# Shaping an antibody Fv against a dihydroneopterin aldolase/epimerase domain

The target was a bacterial protein containing a dihydroneopterin aldolase/epimerase domain. The site covered two helical stretches and the loop between them, a surface that mixed charged side chains with nonpolar ones.

Target sequence: MRILIEDLTFETILGILPHERTTPQRIRIDCAINYVYSDEQFINYADVASEIVRIMNDARFELIETALNVLASALKERFPLIDGLDLSIRKPDILPYCTVGVQQNFSF

Starting Fv: VH: EVQLVESGGGLVQPGGSLRLSCAASGFTGSEILDHWVRQAPGKGLEWVAAINQDNGTTYYADSVKGRFTISADTSKNTAYLQMNSLRAEDTAVYYCSRDSIVKPQPVWGQGTLVTVSS VL: DIQMTQSPSSLSASVGDRVTITCRASQDISKYLAWYQQKPGKAPKLLIYSADKLESGVPSRFSGSRSGTDFTLTISSLQPEDFATYYCQQEWRQPRTFGQGTKVEIK

This is the structural model for those sequences.
């Protein structure tokens, strides 16, 4: 089974630039989850989305790459049924003519 | 077996300064958050400050902002709370606690008493 | 900052009673709410985390629940060792604010 969380959008501290360390910016996260579904065990996608938001707000990451690695570790620990993750984080507002971001796939 | 030990509490006059330490042992991992929480005599728990050890980000309660500074020395596995311009209302037992971003369930120290009195 | 409003401030109960303590968050905090027990002269002890998850070694008579921004700690049958002060704490964002506390006393 594959859960899709698309366009998870919120403001948070992310980045290394001086203004990024003090001013929240809008980010967009896409998350796709591979897992083994059964009638007795499932993953609540609202709980996954909340965990992502909490971690991003708590950690105030400097690098997107660090954020992706920490999110993957935390989600696997909290949701052990996860077999794979496809995570992306974008900064839609940092450049005037494009959206930039980093994406990573994780296998467990 | 994670253990936290606070030290540096004592009696100080109003306007004075103290530095508290929280030495950790047995805790391993990354994305560590160290916290200070205080409790005035007969009162409830009040969160005071936190530091993210990975990137140095600090957080303060409004009641202490500008007077208290949290810091950490990762080589000593120790967090500090520098308390300046102390007031009578800062009299409390100060607890340190530690969790991580991945596992936000903290362990607690035993507390150290700070008394601010003439 | 997220305010946590805890009620009642105190209650009197007998051994065997069902006790309910509530905590309301000033904004959505999802399930990120912890309950602590504190006895005089001791550090707080974690009972419940993530609104309804029981900490290891905590008796099953303790339970937590959530409805929106309202959170409840229930002690199904109060025991002599349960007379203490109880605090909620939100785990959603910094500062990790506490409720005012609820003192549970012998009636």
């Amino acid at each position: 089974m594959r859960i899709l969380i698309e366009d998870l959008t919120f403001e948070t501290i992310l980045g290394i630039l001086p203004h990024e360390r003090t001013t929240p910016q809008r980010i967009r996260i896409d998350c796709a989850i591979n897992y083994v579904y059964s009638d007795e065990q499932f993953i609540n996608y609202a709980d996954v989305a909340s965990e992502i938001v909490r971690i991003m707000n708590d950690a105030r990451f400097e690098l997107i790459e660090t954020a992706l690695n920490v999110l993957a570790s935390a989600l696997k620990e909290r949701f052990p049924l996860i077999d794979g993750l496809d995570l992306s984080i974008r900064k839609p507002d940092i450049l005037p003519y494009c959206t930039v971001g980093v994406q990573q796939n994780f296998s467990f | 077996e994670v253990q936290l030990v606070e030290s540096g509490g004592g009696l100080v006059q109003p306007g004075g300064s103290l530095r508290l330490s929280c030495a950790a042992s047995g805790f391993t991992g990354s994305e560590i958050l160290d916290h200070w929480v205080r409790q005035a005599p007969g009162k409830g728990l009040e969160w005071v400050a936190a530091i993210n050890q990975d990137n140095g980000t600090t957080y303060y309660a409004d009641s202490v902002k500008g007077r208290f500074t949290i810091s950490a020395d990762t080589s000593k596995n120790t967090a500090y709370l520098q308390m300046n311009s102390l007031r009578a209302e800062d009299t409390a037992v100060y607890y340190c606690s530690r969790d991580s971003i991945v596992k936000p369930q903290p362990v607690w120290g035993q507390g150290t008493l700070v008394t601010v009195s003439s | 900052d997220i305010q946590m409003t805890q009620s009642p401030s105190s209650l009197s109960a007998s051994v065997g009673d069902r006790v309910t303590i509530t905590c309301r968050a000033s904004q959505d905090i999802s399930k990120y709410l912890a309950w602590y027990q504190q006895k005089p002269g001791k550090a707080p002890k974690l009972l419940i985390y993530s609104a309804d998850k029981l900490e290891s070694g905590v008796p099953s008579r303790f339970s937590g629940s959530r409805s929106g921004t309202d959170f409840t700690l229930t002690i199904s049958s109060l025991q002599p060792e349960d007379f203490a002060t109880y605090y909620c704490q939100q785990e959603w964002r910094q500062p990790r604010t506490f409720g005012q506390g609820t003192k549970v006393e012998i009636k």

All structures and outcomes described here were computed predictions, unverified by measurement. Numbering is sequential along each chain and follows no antibody scheme. Binder residues are labelled VH or VL, and residues without a chain label belong to the target. Each design was made from the best one so far, the incumbent, and compared with it.

## The target loop and its flanking helices

The first design combined VH Asp54→Glu, VH Ile101→Val and VL Ser30→Phe, and was predicted to be favorable for binding. In CDR-H3, the shorter VH Val101 kept a backbone hydrogen bond to target Arg54 and still lay against Asp58 and Ala59, but lost contact with Ile55. In CDR-L1, VL Phe30 rested on target Ser50 where the serine had made a hydrogen bond, and VL Tyr32 picked up a bond to that residue. VH position 54 made no lasting contact in either form. The extra surface covered by phenylalanine may have helped, but no change was isolated. All three were carried forward.

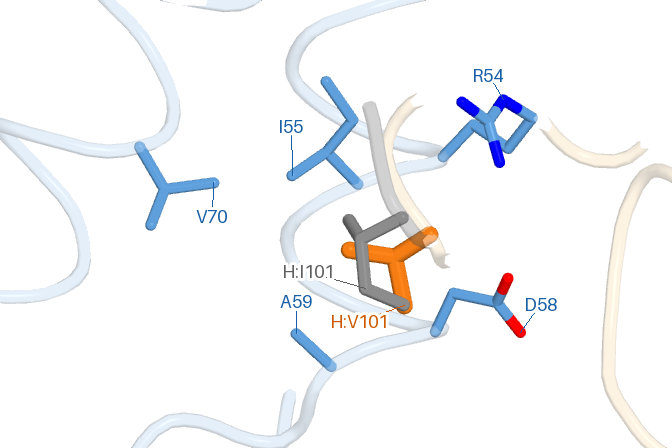
VH Ile101→Val near target Arg54, Ile55, Asp58 and Ala59, with the old side chain gray, the new one orange and target residues blue. In every panel, a dashed line is a polar contact in that particular model; the text counts only contacts that most of the models share.

Under VH Glu31→Tyr and VL Gln94→Met, predicted binding to the target was better. The CDR-H1 glutamate had lain against target Phe61 and Val70, and the tyrosine reached Ala59 and Thr66 as well. An aromatic ring plausibly suited this largely nonpolar patch better than a carboxylate, which is costly to remove from water. In CDR-L3, VL Met94 gave up the glutamine's hydrogen bond to Asp58 and only grazed it. The contacts pointed toward the tyrosine, though the credit could not be divided, and both changes entered the incumbent.

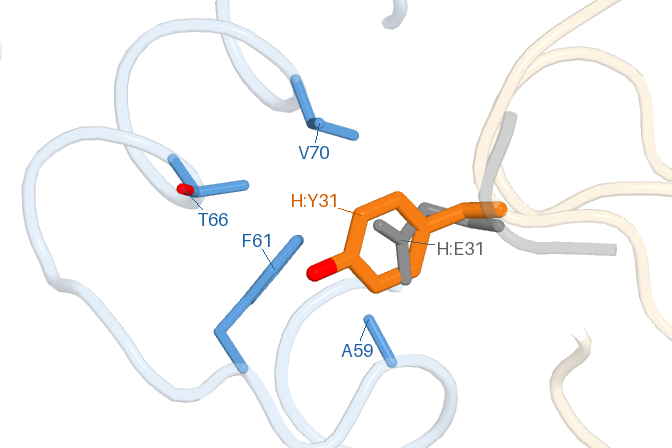
VH Glu31→Tyr with target Ala59, Phe61, Thr66 and Val70.

With VH Asn52→Val alone, the modelled affinity for the target rose. This CDR-H2 position lost its hydrogen bond to the backbone of Ala59, leaving the valine in faint contact with Asp58 and Ala59. VH Val101 also drew away from those two residues, while VH Tyr59 gained hydrogen bonds to Arg60 and the backbone of Asn57. The benefit may therefore have been indirect, with a compact nonpolar side chain letting its neighbors settle against the target loop. This design became the incumbent.

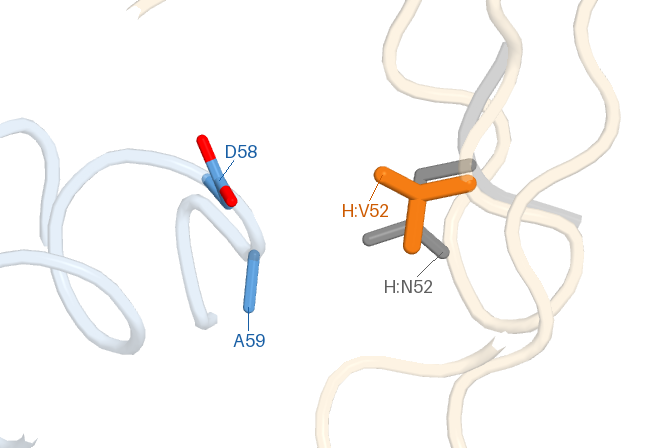
VH Asn52→Val beside target Asp58 and Ala59.

## CDR-H3 and CDR-L3 across the helices

The pairing of VH Val102→Trp with VL Arg93→Thr was predicted to be roughly neutral for binding. Despite its size, tryptophan covered the same target residues as valine: Ser73, Ala74 and Glu77. VL Thr93 lost the arginine's marginal contacts with Val53 and Asn57. Contacts around Arg54 and Arg78 were reshuffled without evident gain, and the incumbent stood.

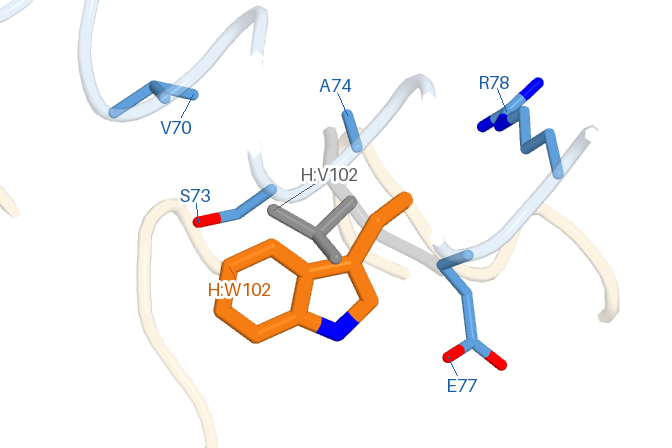
VH Val102→Trp with target Ser73, Ala74, Glu77 and Arg78.

Under VH Lys103→Asn and VL Arg96→Lys, computed binding was essentially unaffected. VH position 103 only brushed target Glu77 with either residue. VL Lys96 preserved the salt bridge to Asp58 and, like the arginine, sat near the positive charge of Arg54. Either cation seemed able to serve there. Neither change was kept.

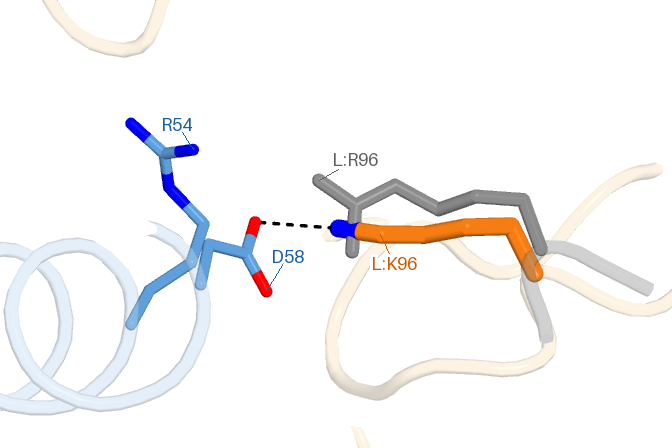
VL Arg96→Lys with target Arg54 and Asp58.

With VH Val102→Gly, the expected affinity stayed about where it was. Removing the side chain gave up the packing against Ser73, Ala74 and Glu77 and left only glancing contacts. A new salt bridge from VH Lys103 to Glu77 may have compensated. Since glycine and tryptophan had both been tolerated, size appeared to matter little here. The incumbent retained valine.

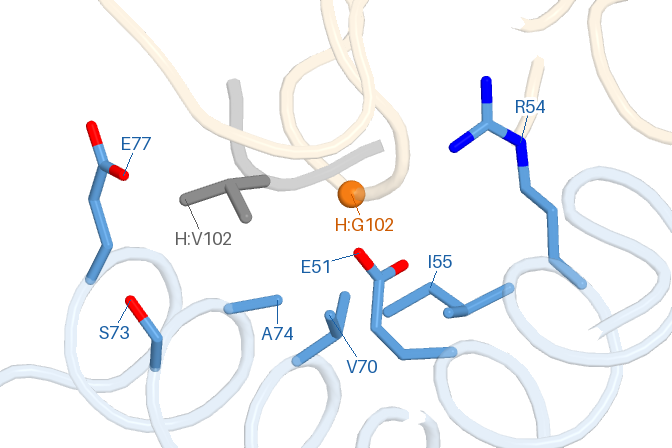
VH Val102→Gly with target Arg54, Ile55, Ser73, Ala74 and Glu77.

## CDR-L1 and the helix around target Ser50

Together, VH Gln53→Pro, VL Phe30→Tyr and VL Arg93→Gly were predicted to be strongly unfavorable for binding. The Fv shifted on the target, VL Tyr30 lacked the phenylalanine's contact with target Ser50, and VH Tyr31 came away from Phe61, Thr66 and Val70. VH position 53 had no stable contact before or after, and VL Gly93 lost only marginal ones. Proline restricts a backbone and glycine loosens it, so altered loop shapes were a possible cause, although the added hydroxyl could not be excluded. The design was set aside.

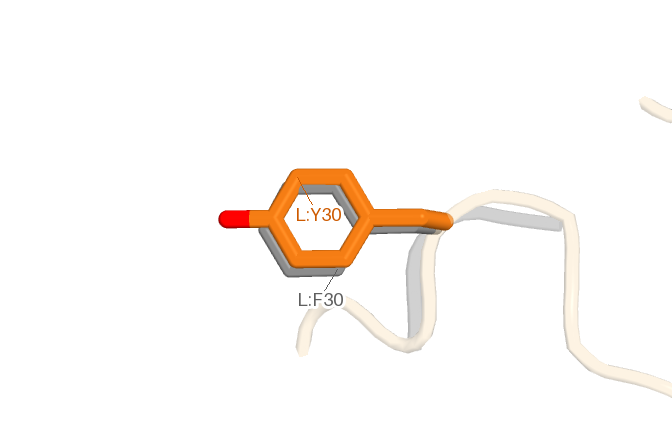
VL Phe30→Tyr, with the old binder laid onto the new pose and no target residue near enough to draw.

Under VH Asn55→Ile, VL Tyr32→Arg and VL Met94→Asn, modelled binding was far worse. VL Tyr32 had hydrogen-bonded to target Ser50, Glu51 and Arg78 while lying against Ser50 and Arg54, and arginine kept only the Arg54 contact. VH Ile55 touched Phe61 but had no polar group to replace the asparagine's bonds to the backbone of Ala59 and Arg60. New bonds from VL Asn94 to Asp58 and from VH Thr57 to the Ala59 backbone apparently could not offset two disrupted polar networks. The incumbent remained.

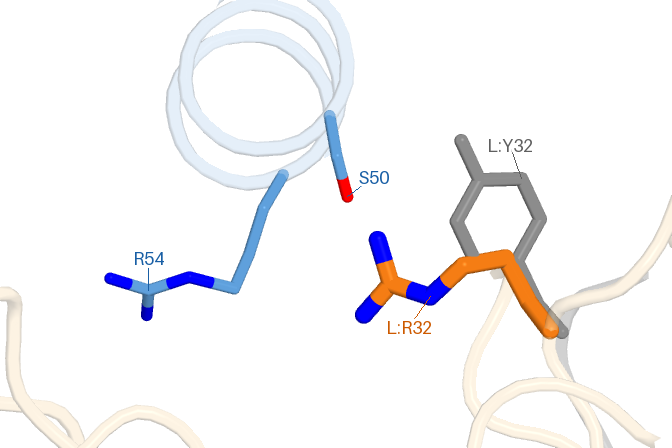
VL Tyr32→Arg with target Ser50 and Arg54, the old binder laid onto the new pose.

With VL Tyr32→Leu alone, predicted affinity fell sharply. The Fv could no longer be placed reliably, so no new contacts could be read. Leucine offered nonpolar bulk without the flat ring or hydroxyl, which suggested that this site depended on tyrosine's ability to pack and hydrogen-bond at once. The change was discarded.

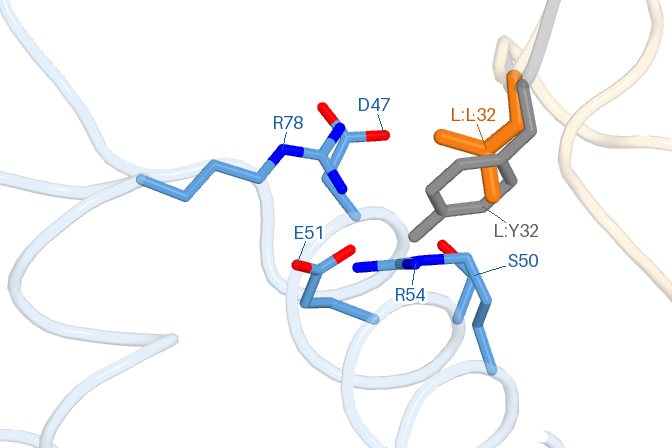
VL Tyr32→Leu laid onto the incumbent's pose, with target Ser50, Glu51, Arg54 and Arg78.

## Around target Asn57, Asp58 and Ala59

The combination of VH Val52→His and VL Arg93→Ile was computed to be highly unfavorable for binding. Histidine pressed against Ala59, while VL Ile93 made no lasting contact. VH Tyr59 lost its bond to the Asn57 backbone, and VL Tyr32 its bond to Arg78. The larger ring may have disturbed the seating of CDR-H2, but these modest differences did not fully explain so large a drop. Neither change was adopted.

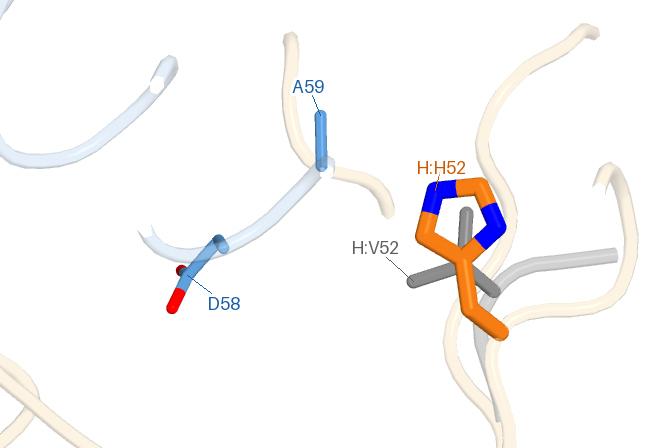
VH Val52→His beside target Asp58 and Ala59.

Under VL Arg93→Leu, predicted binding was about the same. The arginine had skimmed Val53 and Asn57, and leucine skimmed only Asn57, as suited a peripheral position. VH Val101 lost its backbone bond to Arg54, and VL Ser50 replaced VL Tyr32 as a hydrogen-bond partner of Arg78. Tolerance of leucine hinted that histidine had been the greater problem in the preceding design. The incumbent was unchanged.

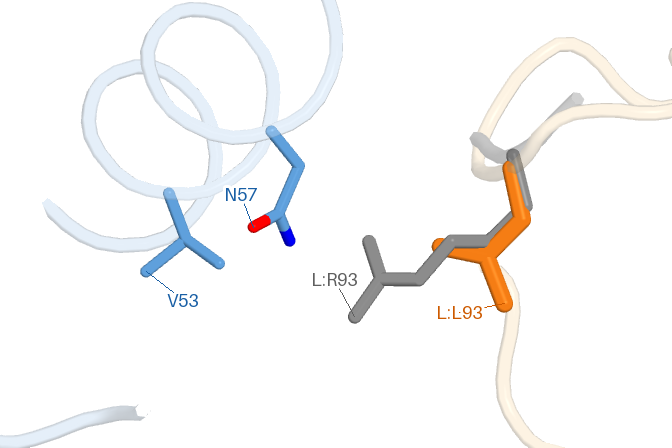
VL Arg93→Leu near target Val53 and Asn57.

With VH Val101→Phe, modelled affinity held roughly level. The ring reached Asp58 and Ala59 in addition to Ile55, but the backbone bond to Arg54 disappeared, as did the contact of VH Pro104 with that arginine. VL Glu91 bonded to Arg54 through its own backbone instead. Gains and losses seemed to cancel, and valine stayed.

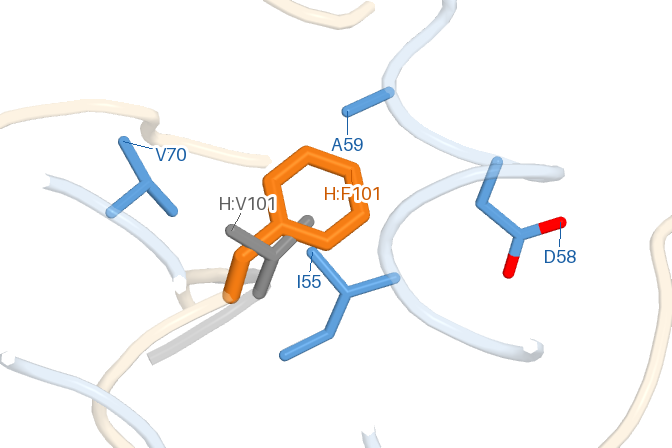
VH Val101→Phe with target Ile55, Asp58, Ala59 and Val70.

## The aromatic contacts of VH and VL

The set VH Tyr59→Ala, VH Val102→Ile and VL Tyr32→Glu was predicted to be very unfavorable for binding. Alanine scarcely reached Arg60, whereas the tyrosine had lain against it and bonded both to it and to the backbone of Asn57 and Asp58. VL Glu32 kept a bond to target Ser50 but placed a negative charge beside Glu51, and VL Trp92 lost its packing against target Ser50 and Arg54. VH Ile102 still touched Ala74 and Glu77, so the two tyrosine replacements were the likelier causes. Nothing was carried forward.

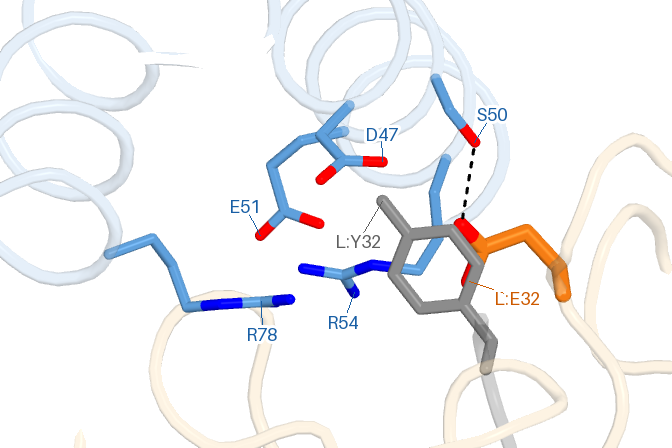
VL Tyr32→Glu with target Ser50, Glu51, Arg54 and Arg78.

Under VH Tyr59→Leu, VL Glu91→Arg and VL Arg93→Tyr, binding was expected to be much worse. No dependable pose emerged. Leucine could not have made the tyrosine's side-chain hydrogen bonds, and VL Arg91 may have brought positive charge toward target Arg54, which the glutamate had lightly touched. Both explanations remained inferences, and the incumbent stood.

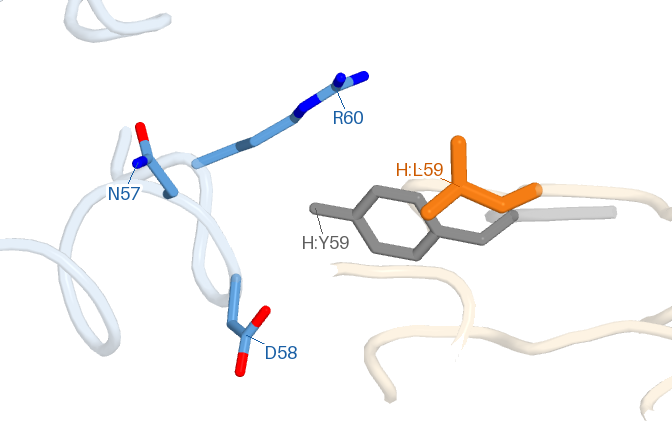
VH Tyr59→Leu laid onto the incumbent's pose, with target Asn57, Asp58 and Arg60.

With VH Ser30→Asp, VH Tyr31→Thr and VH Thr57→Ser, computed affinity dropped steeply. The placement of the Fv was again uncertain. In the incumbent, VH Tyr31 had covered Phe61, Thr66 and Val70, VH Ser30 had grazed Val70, and VH Thr57 had rested on Arg60. Shrinking two packing residues while adding charge beside a nonpolar patch probably weakened this side of the interface. The design was dropped.

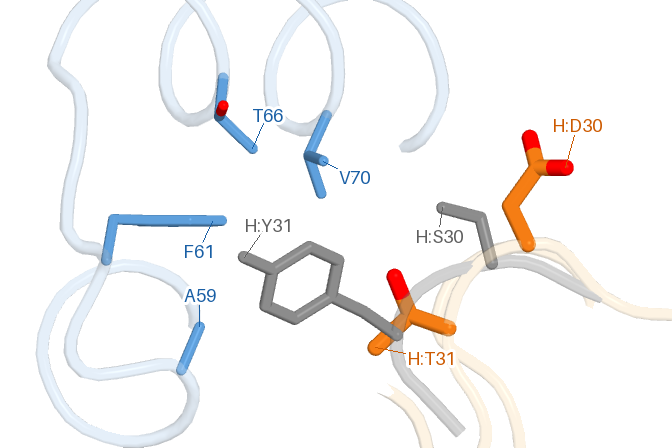
VH Tyr31→Thr and VH Ser30→Asp laid onto the incumbent's pose, with target Ala59, Phe61, Thr66 and Val70.

## VH position 52 and the surroundings of target Asp58

Taken together, VH Val52→Pro, VH Val101→Ile and VL Tyr32→Leu were modelled as severely unfavorable for binding. The complex was too uncertain to assign contacts. VL Leu32 had produced a similar result alone and could have accounted for this one, so little could be learned about the proline or about restoring VH Ile101 near target Ile55. None of the changes was retained.

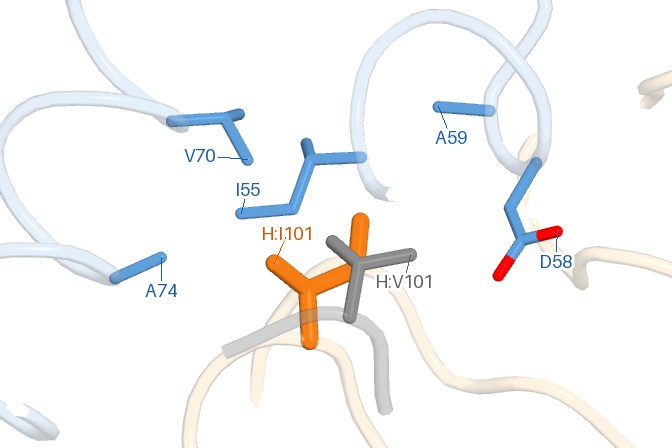
VH Val101→Ile laid onto the incumbent's pose, with target Ile55, Asp58 and Ala59.

Under VH Val52→Ile and VL Arg96→Asn, predicted binding was worse. Isoleucine made fuller contact with Ala59 than valine had, but VL Asn96 no longer engaged the target, and VH Pro104 came off Arg54. Losing the salt bridge to Asp58 plausibly cost more than was gained by removing a positive charge near Arg54, although the isoleucine may have contributed. The incumbent was kept.

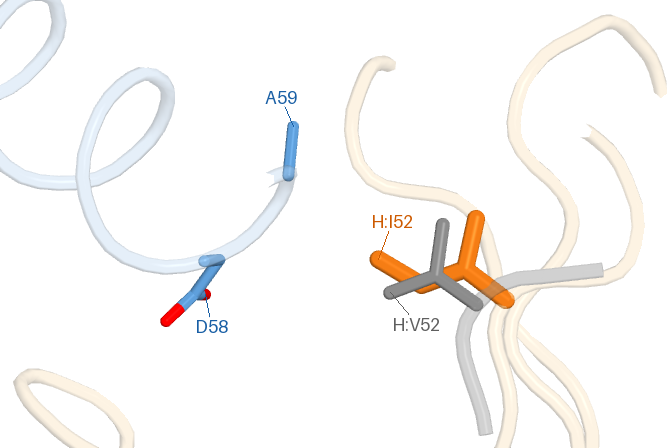
VH Val52→Ile beside target Asp58 and Ala59.

## The whole interface

The best design overall was the third, which was predicted to bind far better than the starting Fv. It carried VH Glu31→Tyr, VH Asn52→Val, VH Asp54→Glu, VH Ile101→Val, VL Ser30→Phe and VL Gln94→Met, and its interface was modelled with confidence.

Final Fv: VH: EVQLVESGGGLVQPGGSLRLSCAASGFTGSYILDHWVRQAPGKGLEWVAAIVQENGTTYYADSVKGRFTISADTSKNTAYLQMNSLRAEDTAVYYCSRDSVVKPQPVWGQGTLVTVSS VL: DIQMTQSPSSLSASVGDRVTITCRASQDIFKYLAWYQQKPGKAPKLLIYSADKLESGVPSRFSGSRSGTDFTLTISSLQPEDFATYYCQQEWRMPRTFGQGTKVEIK

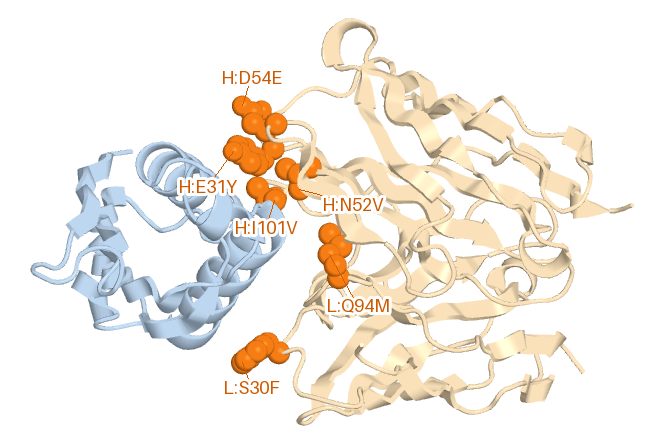
The final complex, with the target pale blue, the binder pale orange and side chains that differ from the start shown as orange spheres.

The predictions favored an interface carried by three tyrosines. VL Tyr32 had the most direct support, combining ring packing with hydrogen bonds around target Ser50 and Glu51. On the evidence of combined changes, VH Tyr31 suited the patch formed by Phe61, Thr66 and Val70, and VH Tyr59 suited Arg60 and the nearby backbone. Around them, the favored arrangement had a compact valine at VH 52, a hydrogen-bonding amide at VH 55 and a positive side chain at VL 96 facing Asp58. VL Phe30 and VL Trp92 added packing, and VL Lys31 paired with Asp47, though the last two were never varied.

Extra bulk at VH 101 or VH 102 brought no predicted gain, and VL 93 and VH 103 tolerated some substitution. The predictions disfavored leucine at VL 32, along with designs that put a charge there, replaced either VH tyrosine or gave up the Asp58 salt bridge. More tentatively, they argued against larger side chains at VH 52 and proline in CDR-H2.